# Designing a minibinder for a Thiodictyon DUF1579 protein

The target is a DUF1579 domain-containing protein from Thiodictyon.

Target sequence: MLMWLAMLPVIAVAQDTASAASAVLQRFAGSWETQTRIRKEGAPAQEVLTRGEGIGQPTLDGRYVEFRTHSIPAGRSDLQVMTYDVEAGVYRQWLFDSEGYRHEAQGHWDPRGAILRWQGKTADSAFVIEDRWVSPDRLEWTLQRTDVAGRTRQRIDGTLIRRKE

Starting binder sequence: MSTDDLIALIRRFIDGQREERVVDFDEAERIYRALSDSPDTRALRDEFRDYLRAVEAAVLYDDDDDDFDAVLNRYLDRFADAFERYVRRRR

Co-folded model of the target and the binder:
């Protein structure tokens, strides 16, 4: 009996946190125009400017948000799946693309700047993504990837602008 | 866009990619749209898209150290070869 009663405050806090986290992820829902600048560091440096479209959908009773994009005209596509891990107290994402790339990252929300900051790594690199919500209809995001020596290998700057339905 | 204007645009694109691999989405989209206007240019359009897709993948996700330029040059060469065949047929 005492152990069950002691669990109620923890359960209530977890539900409020999960609801607040769901609201953050719900920002991604809807239709988007995308514009991306991808820079690979090196000699010589490489740069690609792309645009595309994105669609975000809550799924599995709102537990997850799926965000799908494709580039124009190249036609590359990806799927990003996001959720909040209540037990660990972090956001989680998985990304898969049409070329076989995939990653995982953990995220934290900074409400002061409206920034969802992600950290992850692959076998040979680490990356940080910052999703800054300029408004409910505009996301400006960055990615920086570093190698095991700490050198920056890639920078990406992107913008999502919500389309009117 | 005239056929001559399109040929000049694509030639400049290919030459530029061999000097400096920077892709601008406005230029890429303009070429892609022009190549989509006719059945005669559909194969060339598809090679163009394949090159763009390879460059995008290489810059976005690539941790491979050794093969990038070789792979991208192979795609560019396929596009350039298709382009020269297109130009030759129009003579």
């Amino acid at each position: 009996m005492l152990m069950w009663l002691a669990m109620l405050p923890v359960i209530a806090v977890a539900q409020d946190t999960a609801s607040a986290a769901s609201a953050v992820l719900q920002r991604f829902a809807g239709s988007w125009e995308t514009q991306t600048r991808i820079r690979k560091e090196g000699a010589p440096a490489q740069e690609v400017l792309t645009r595309g479209e994105g669609i975000g959908q809550p799924t599995l009773d709102g537990r997850y948000v799926e965000f799908r994009t494709h580039s124009i005209p190249a036609g590359r596509s990806d799927l990003q799946v996001m959720t909040y891990d209540v037990e660990a107290g972090v956001y989680r994402q998985w990304l898969f693309d049409s070329e076989g790339y995939r990653h995982e990252a953990q995220g934290h929300w900074d409400p002061r700047g409206a920034i969802l900051r992600w950290q992850g790594k692959t076998a040979d690199s680490a990356f940080v993504i910052e999703d800054r919500w300029v408004s409910p209809d505009r996301l400006e995001w960055t990615l920086q990837r570093t190698d095991v020596a700490g050198r920056t290998r890639q920078r990406i700057d992107g913008t999502l602008i919500r389309r009117k339905e | 866009m005239s056929t001559d204007d399109l040929i000049a645009l694509i030639r400049r694109f290919i030459d530029g990619q061999r000097e400096e691999r920077v892709v601008d989405f406005d230029e890429a989209e303009r070429i892609y749209r022009a190549l989509s206007d006719s059945p005669d240019t559909r194969a060339l359009r598809d090679e163009f898209r394949d090159y763009l897709r390879a460059v995008e993948a290489a810059v976005l996700y690539d941790d491979d150290d050794d093969d990038f330029d070789a792979v991208l040059n192979r795609y560019l060469d396929r596009f350039a070869d298709a382009f020269e065949r297109y130009v030759r047929r129009r003579r």

Nothing here is measured in a laboratory: all structures and effects on binding are computational predictions.

## Helices 2 and 3 beside the target's P73 loop

Does R49A improve on the template, the best design so far? No, it is predicted to be a step backward. In the binder's helix 3, R49 rests against the target's A74, whereas alanine only grazes the target's P73 and A74. The binder's R53 gains a hydrogen bond to the A74 backbone and closer contact with the target's E99, apparently too little to replace the long side chain. The starting design remains the template.

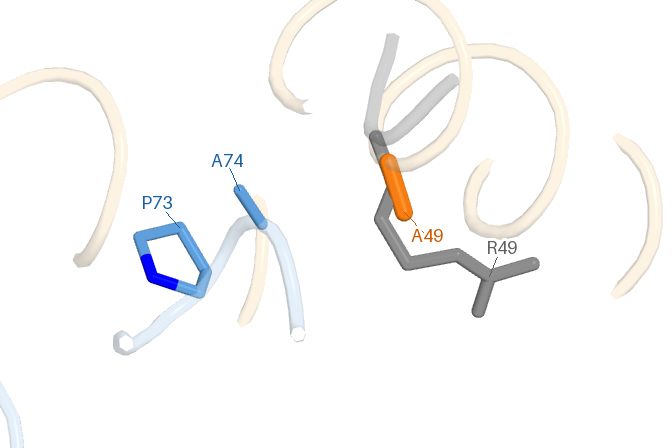
R49A beside the target's P73 and A74, with the old side chain in gray, the new one in orange and target residues in blue. Only one of the repeated predictions is pictured each time, with dashes for its possible hydrogen bonds; some don't hold up in repeat predictions, and the text doesn't count them.

How does F25V/E29D rate as a change to binding? Neutral, most likely, according to the prediction. Both positions lie in helix 2. Valine still touches the target's L49, T50 and R51, though the phenylalanine's contact with Q35 and its backbone hydrogen bond to L49 disappear. Aspartate preserves the salt bridge to the target's R51. Much of the chemistry survives, and the template stays as it is.

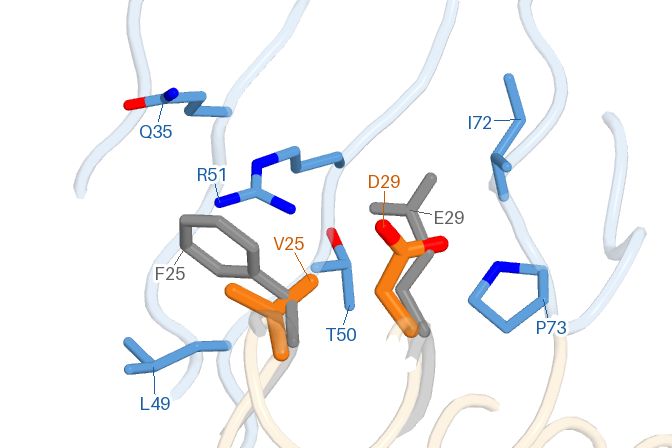
F25V/E29D with the target's Q35, L49, T50, R51, I72 and P73.

Is E29M predicted to give a stronger binder, a weaker one, or no difference? A stronger binder. Position 29 trades its salt bridge with the target's R51 for nonpolar contact with I72 and P73. Exposed salt bridges compete with water, so covering these greasy residues may be worth more. The binder's R21 also gains contact with the target's Q46 and a backbone hydrogen bond to E47. This design becomes the template.

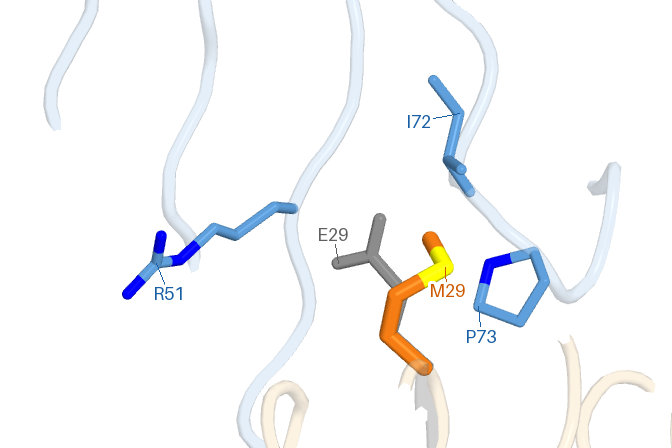
E29M with the target's R51, I72 and P73.

What does G16S/Y32H do to predicted affinity? It lowers it. Position 16, in helix 1, makes no lasting contact with the target as either residue. In helix 2, histidine meets the target's P73 just as tyrosine does. Elsewhere, the binder's R21 and F25 lose their backbone hydrogen bonds to the target's E47 and L49. This design alone cannot tell us which change is responsible, and neither is kept.

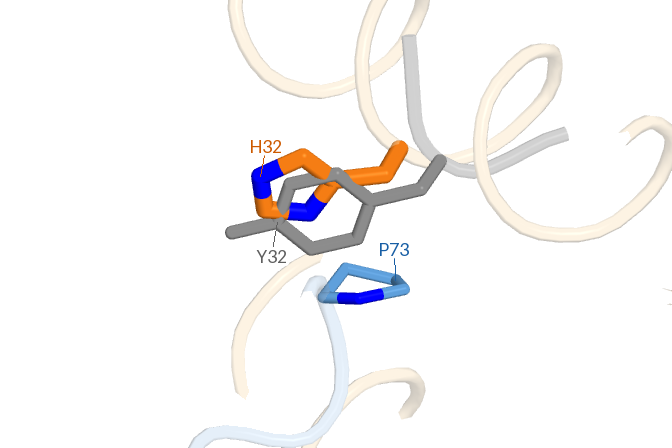
Y32H beside the target's P73.

Is Y32H by itself an improvement on the template? No, the prediction is for weaker binding, so this change can do harm without G16S. Contact with the target's P73 persists, which leaves the loss unexplained by contacts alone. Proline stacks well against aromatic rings, and the smaller, more polar histidine may be a poorer partner than tyrosine. Y32 stays.

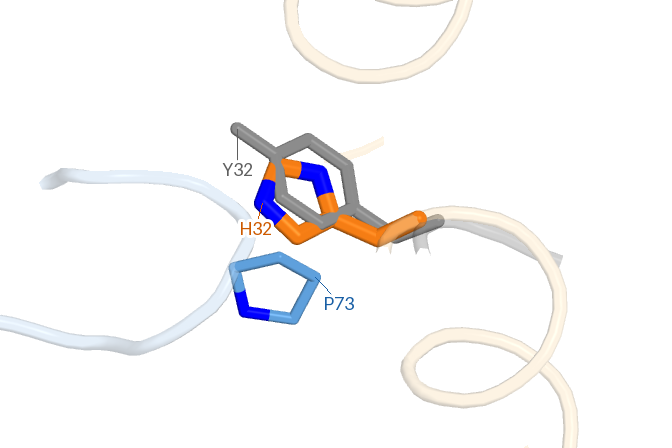
Y32H, made alone, with the target's P73.

How should we rate the modelled effect of F48H? Harmful, most likely. Neither residue at this helix 3 position holds a contact with the target, yet the interface shifts. The binder's F25 gains contacts with the target's V48, L49 and A74, while its R21 lets go of Q46 and E47, and its V23 leaves V48. Perhaps phenylalanine supports the binder's own fold in a way that a polar ring cannot. F48 is retained.

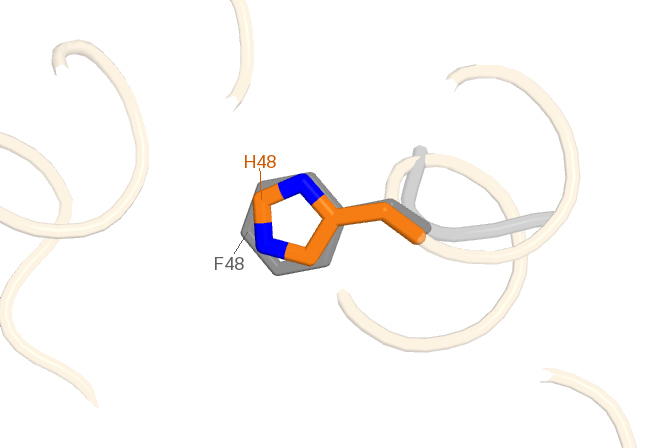
F48H, with no target residue close enough to be drawn.

## The target's strand at E47 and the charges nearby

Does V23E count as stronger, weaker or unchanged in predicted binding? Weaker. V23 sits in a binder loop that pairs with a target strand, hydrogen bonding through its backbone to E47 and L49 while its side chain lies against V48. Glutamate hardly reaches E47 and V48, and the neighbouring backbone bonds from the binder's R21 and F25 vanish too. Valine favors an extended backbone and suits a nonpolar neighbour, which probably explains its advantage. The template keeps it.

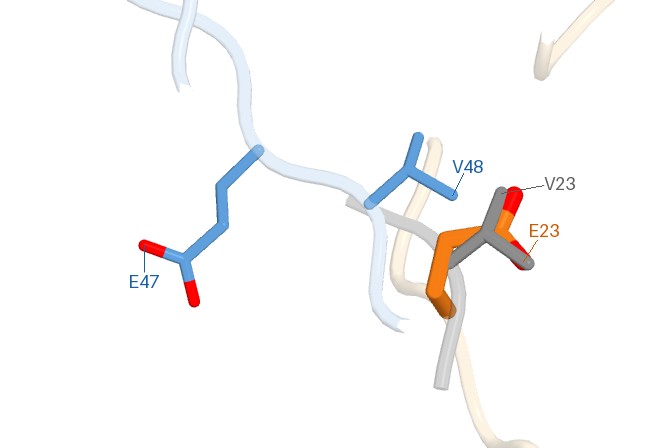
V23E with the target's E47 and V48.

What happens to computed affinity with R53Q? It falls. From helix 3, R53 leans on the target's A74 and forms a salt bridge with E99. Glutamine manages only a hydrogen bond to E99, suggesting that arginine's charge and reach are useful here. A new salt bridge between the binder's D64 and the target's R153 does not make up the difference, so R53 stays.

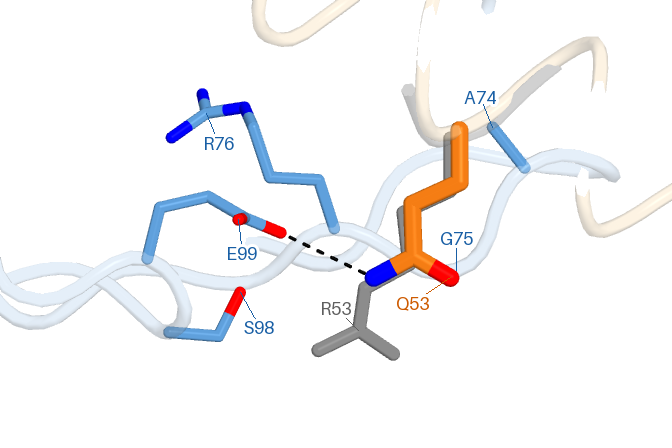
R53Q with the target's A74, G75, R76, S98 and E99.

Does D26S improve predicted binding? No, it is on par with the template. In helix 2, D26 forms a salt bridge with the target's R51, and serine makes no persistent contact in its place. As with E29M, giving up a bridge to R51 carries no evident net cost. The change is not adopted.

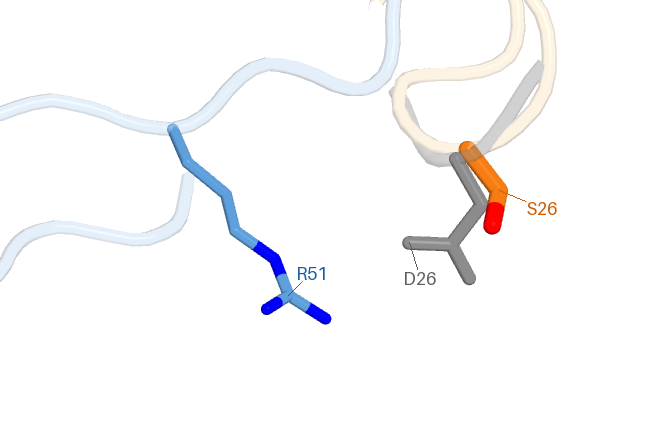
D26S beside the target's R51.

## Along helix 3 and the loop that follows

How does V59A rate in the prediction? Beneficial, most likely. Near the end of helix 3, valine touches the target's I38, Q46 and V48, and its backbone hydrogen bonds to Q154. Alanine keeps the I38 contact and the Q154 bond, and adds a backbone hydrogen bond to Q46. The smaller side chain may let the helix settle closer, and alanine also favors helices more than valine does. V59A joins E29M in the template.

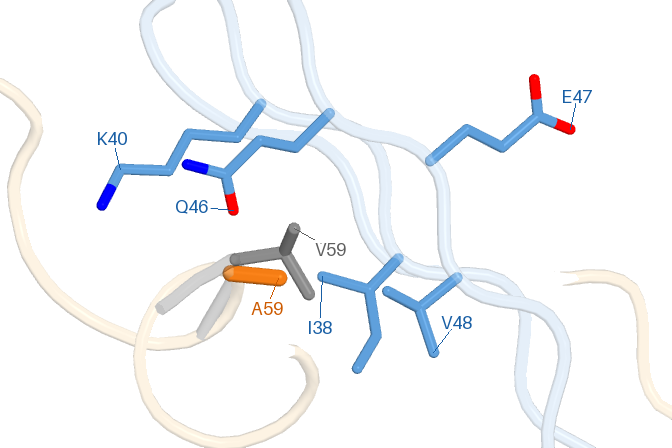
V59A with the target's I38, K40, Q46, E47 and V48.

Is the L52M design expected to bind more strongly, more weakly or about the same? Much more weakly. L52, in helix 3, fits against the target's P73 and A74, but methionine holds only A74. The binder's R21 and F25 also lose their backbone bonds to the target strand. Both side chains are nonpolar, so shape is the likely issue: branched leucine may seat the helix better than flexible methionine. L52 stays.

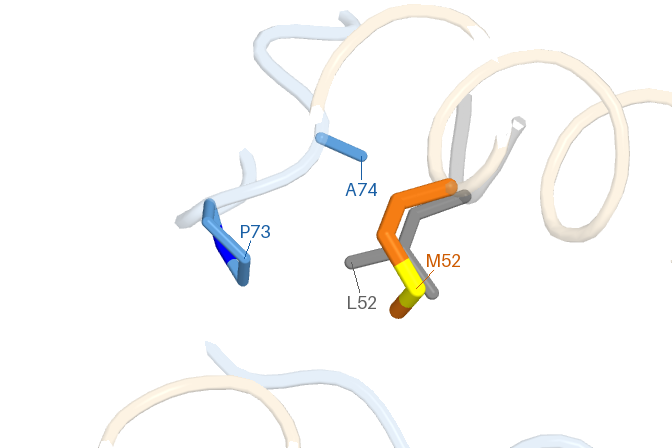
L52M with the target's P73 and A74.

What does D62M do to modelled affinity? It lowers it. In this template, D62 reaches from the loop after helix 3 to form a salt bridge with the target's R145. Methionine loses that bridge and merely brushes the target's K40. The binder's D63 also replaces D64 as an unfavorably close neighbour of the target's acidic D124. Unlike position 29, this site seems to offer methionine little to cover in exchange for the charge. The aspartate is kept.

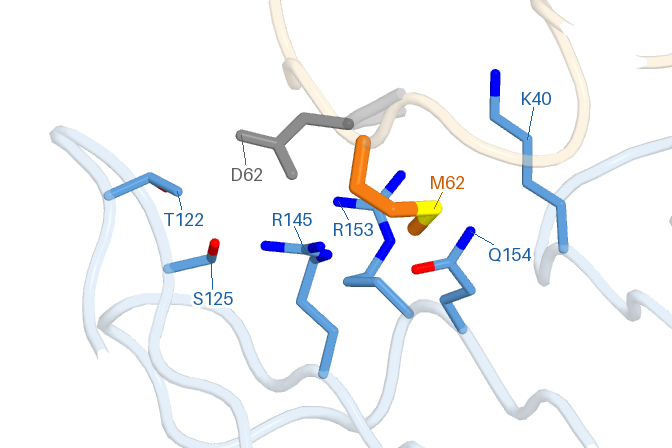
D62M with the target's K40, T122, S125, R145, R153 and Q154.

## Around the rim of the interface

Is F25V alone an improvement on the current template? No, predicted binding is about level. Phenylalanine touches the target's T50 and R51 and makes a backbone hydrogen bond to L49. Valine lacks that bond but lies against all of these residues. Together with F25V/E29D, this suggests that the aromatic ring is dispensable. With no gain, the template keeps F25.

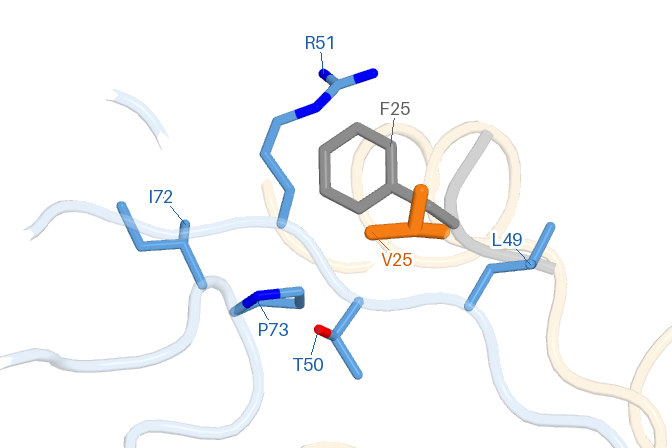
F25V with the target's L49, T50, R51, I72 and P73.

What rating does the prediction give R49S? Harmful, most likely. Serine replaces arginine's contact with the target's A74 by a hydrogen bond to the P73 backbone. The binder's R53 gains a bond to the A74 backbone but loses one to the target's S98, and the salt bridge from the binder's D26 to the target's R51 disappears. As with alanine, the new bonding apparently fails to repay the loss of arginine. The template is unchanged.

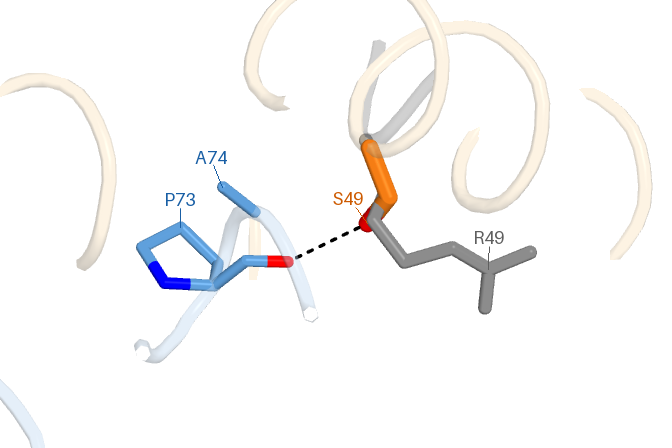
R49S with the target's P73 and A74.

Does R49S/F68E make a stronger binder, a weaker one, or no difference in the model? A stronger binder. S49 again bonds to the backbone of the target's P73. In helix 4, F68 has no stable target contact in the template, whereas glutamate forms a salt bridge with the target's K40 and a hydrogen bond to Q46. Since R49S alone does worse on the same template, the gain probably comes from F68E, although that change is not tested by itself. Both changes are carried forward.

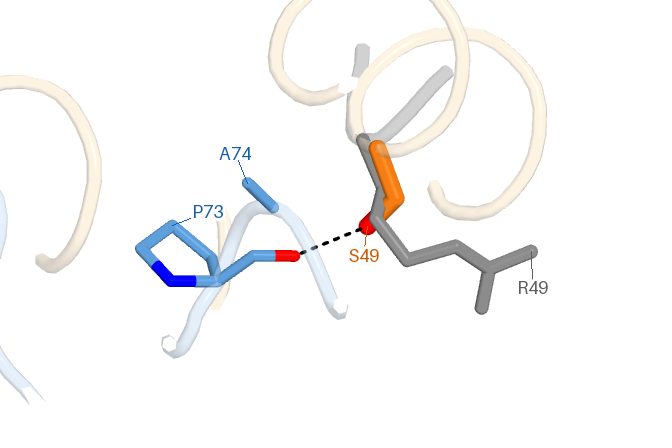
R49S, from the R49S/F68E design, with the target's P73 and A74.

What does S38K/R45N do to expected affinity? It reduces it. Position 38 lies in the loop before helix 3 and position 45 within that helix, and neither engages the target before or after. The contacts do not explain the result. Asparagine is a poorer helix former than arginine, but the two effects cannot be separated here. Neither change is kept.

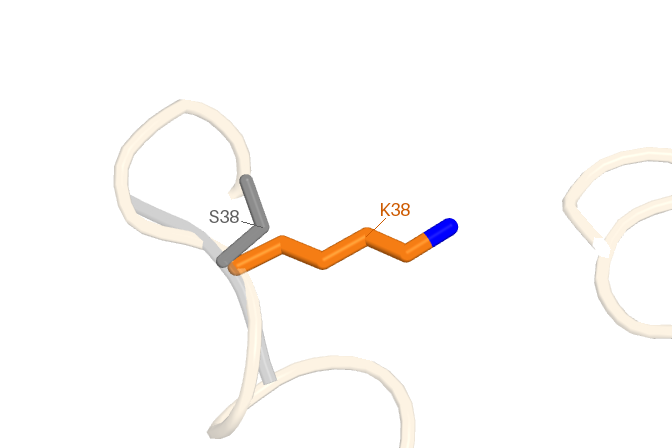
S38K, with no target residue close enough to be drawn.

Does L52M improve the template that now carries R49S/F68E? No, it is a predicted step backward. This time methionine reaches both the target's P73 and A74, so losing P73 cannot be the whole explanation for its earlier result. Despite some new contacts elsewhere, the binder's R21 and V23 lose their backbone bonds to the target's E47. Strand pairing suffers in both L52M designs, suggesting that leucine helps position the binder as a whole. L52 remains.

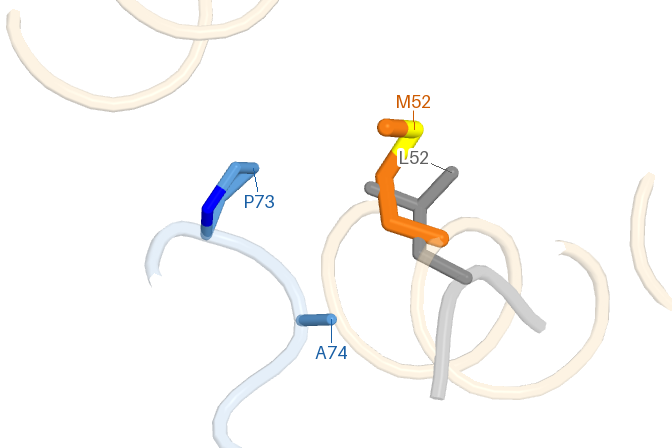
L52M in the template carrying R49S/F68E, with the target's P73 and A74.

## What this target wants from a binder

The best design overall carries E29M/R49S/V59A/F68E. It is predicted to bind far better than the starting design, and its interface is modelled with confidence.

Final binder sequence: MSTDDLIALIRRFIDGQREERVVDFDEAMRIYRALSDSPDTRALRDEFSDYLRAVEAAALYDDDDDDEDAVLNRYLDRFADAFERYVRRRR

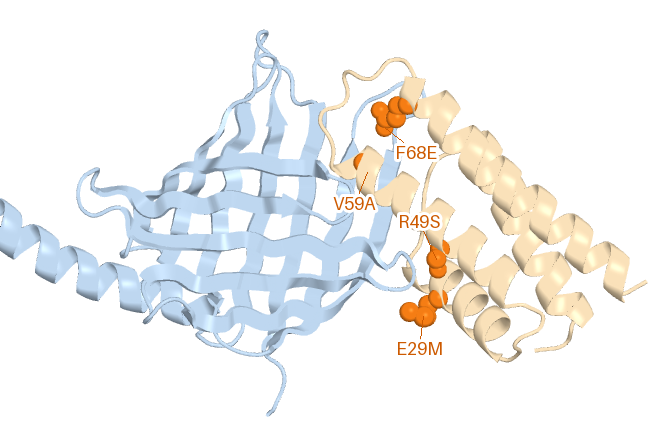
The whole final complex, with the target in pale blue, the binder in pale orange and the side chains that differ from the start as orange spheres.

The predictions favor a binder whose backbone at R21, V23 and F25 pairs with the target's strand at E47 and L49. Position 23 prefers nonpolar valine to glutamate, while position 25 accepts phenylalanine or valine. Around the target's I72, P73 and A74, they favor nonpolar cover from M29, the aromatic Y32 and the branched L52. At position 59, small alanine suits the approach to the target's I38, Q46 and Q154.

Charges help in particular places: binder R53 facing the target's E99, an aspartate at 62 near its R145 and T122, and probably E68 facing its K40. Salt bridges to the target's R51 appear expendable. The binder's E56, bonded to the target's T50, S71 and R76, and its L60 and Y61 also form part of the modelled interface, though no design varies them.

The predictions discourage histidine at 32 or 48, methionine at 52 or 62, glutamine at 53, and shortening R49 on its own. Above all, they favor keeping the strand pairing intact, since many of the weaker designs loosen it even when the change lies elsewhere.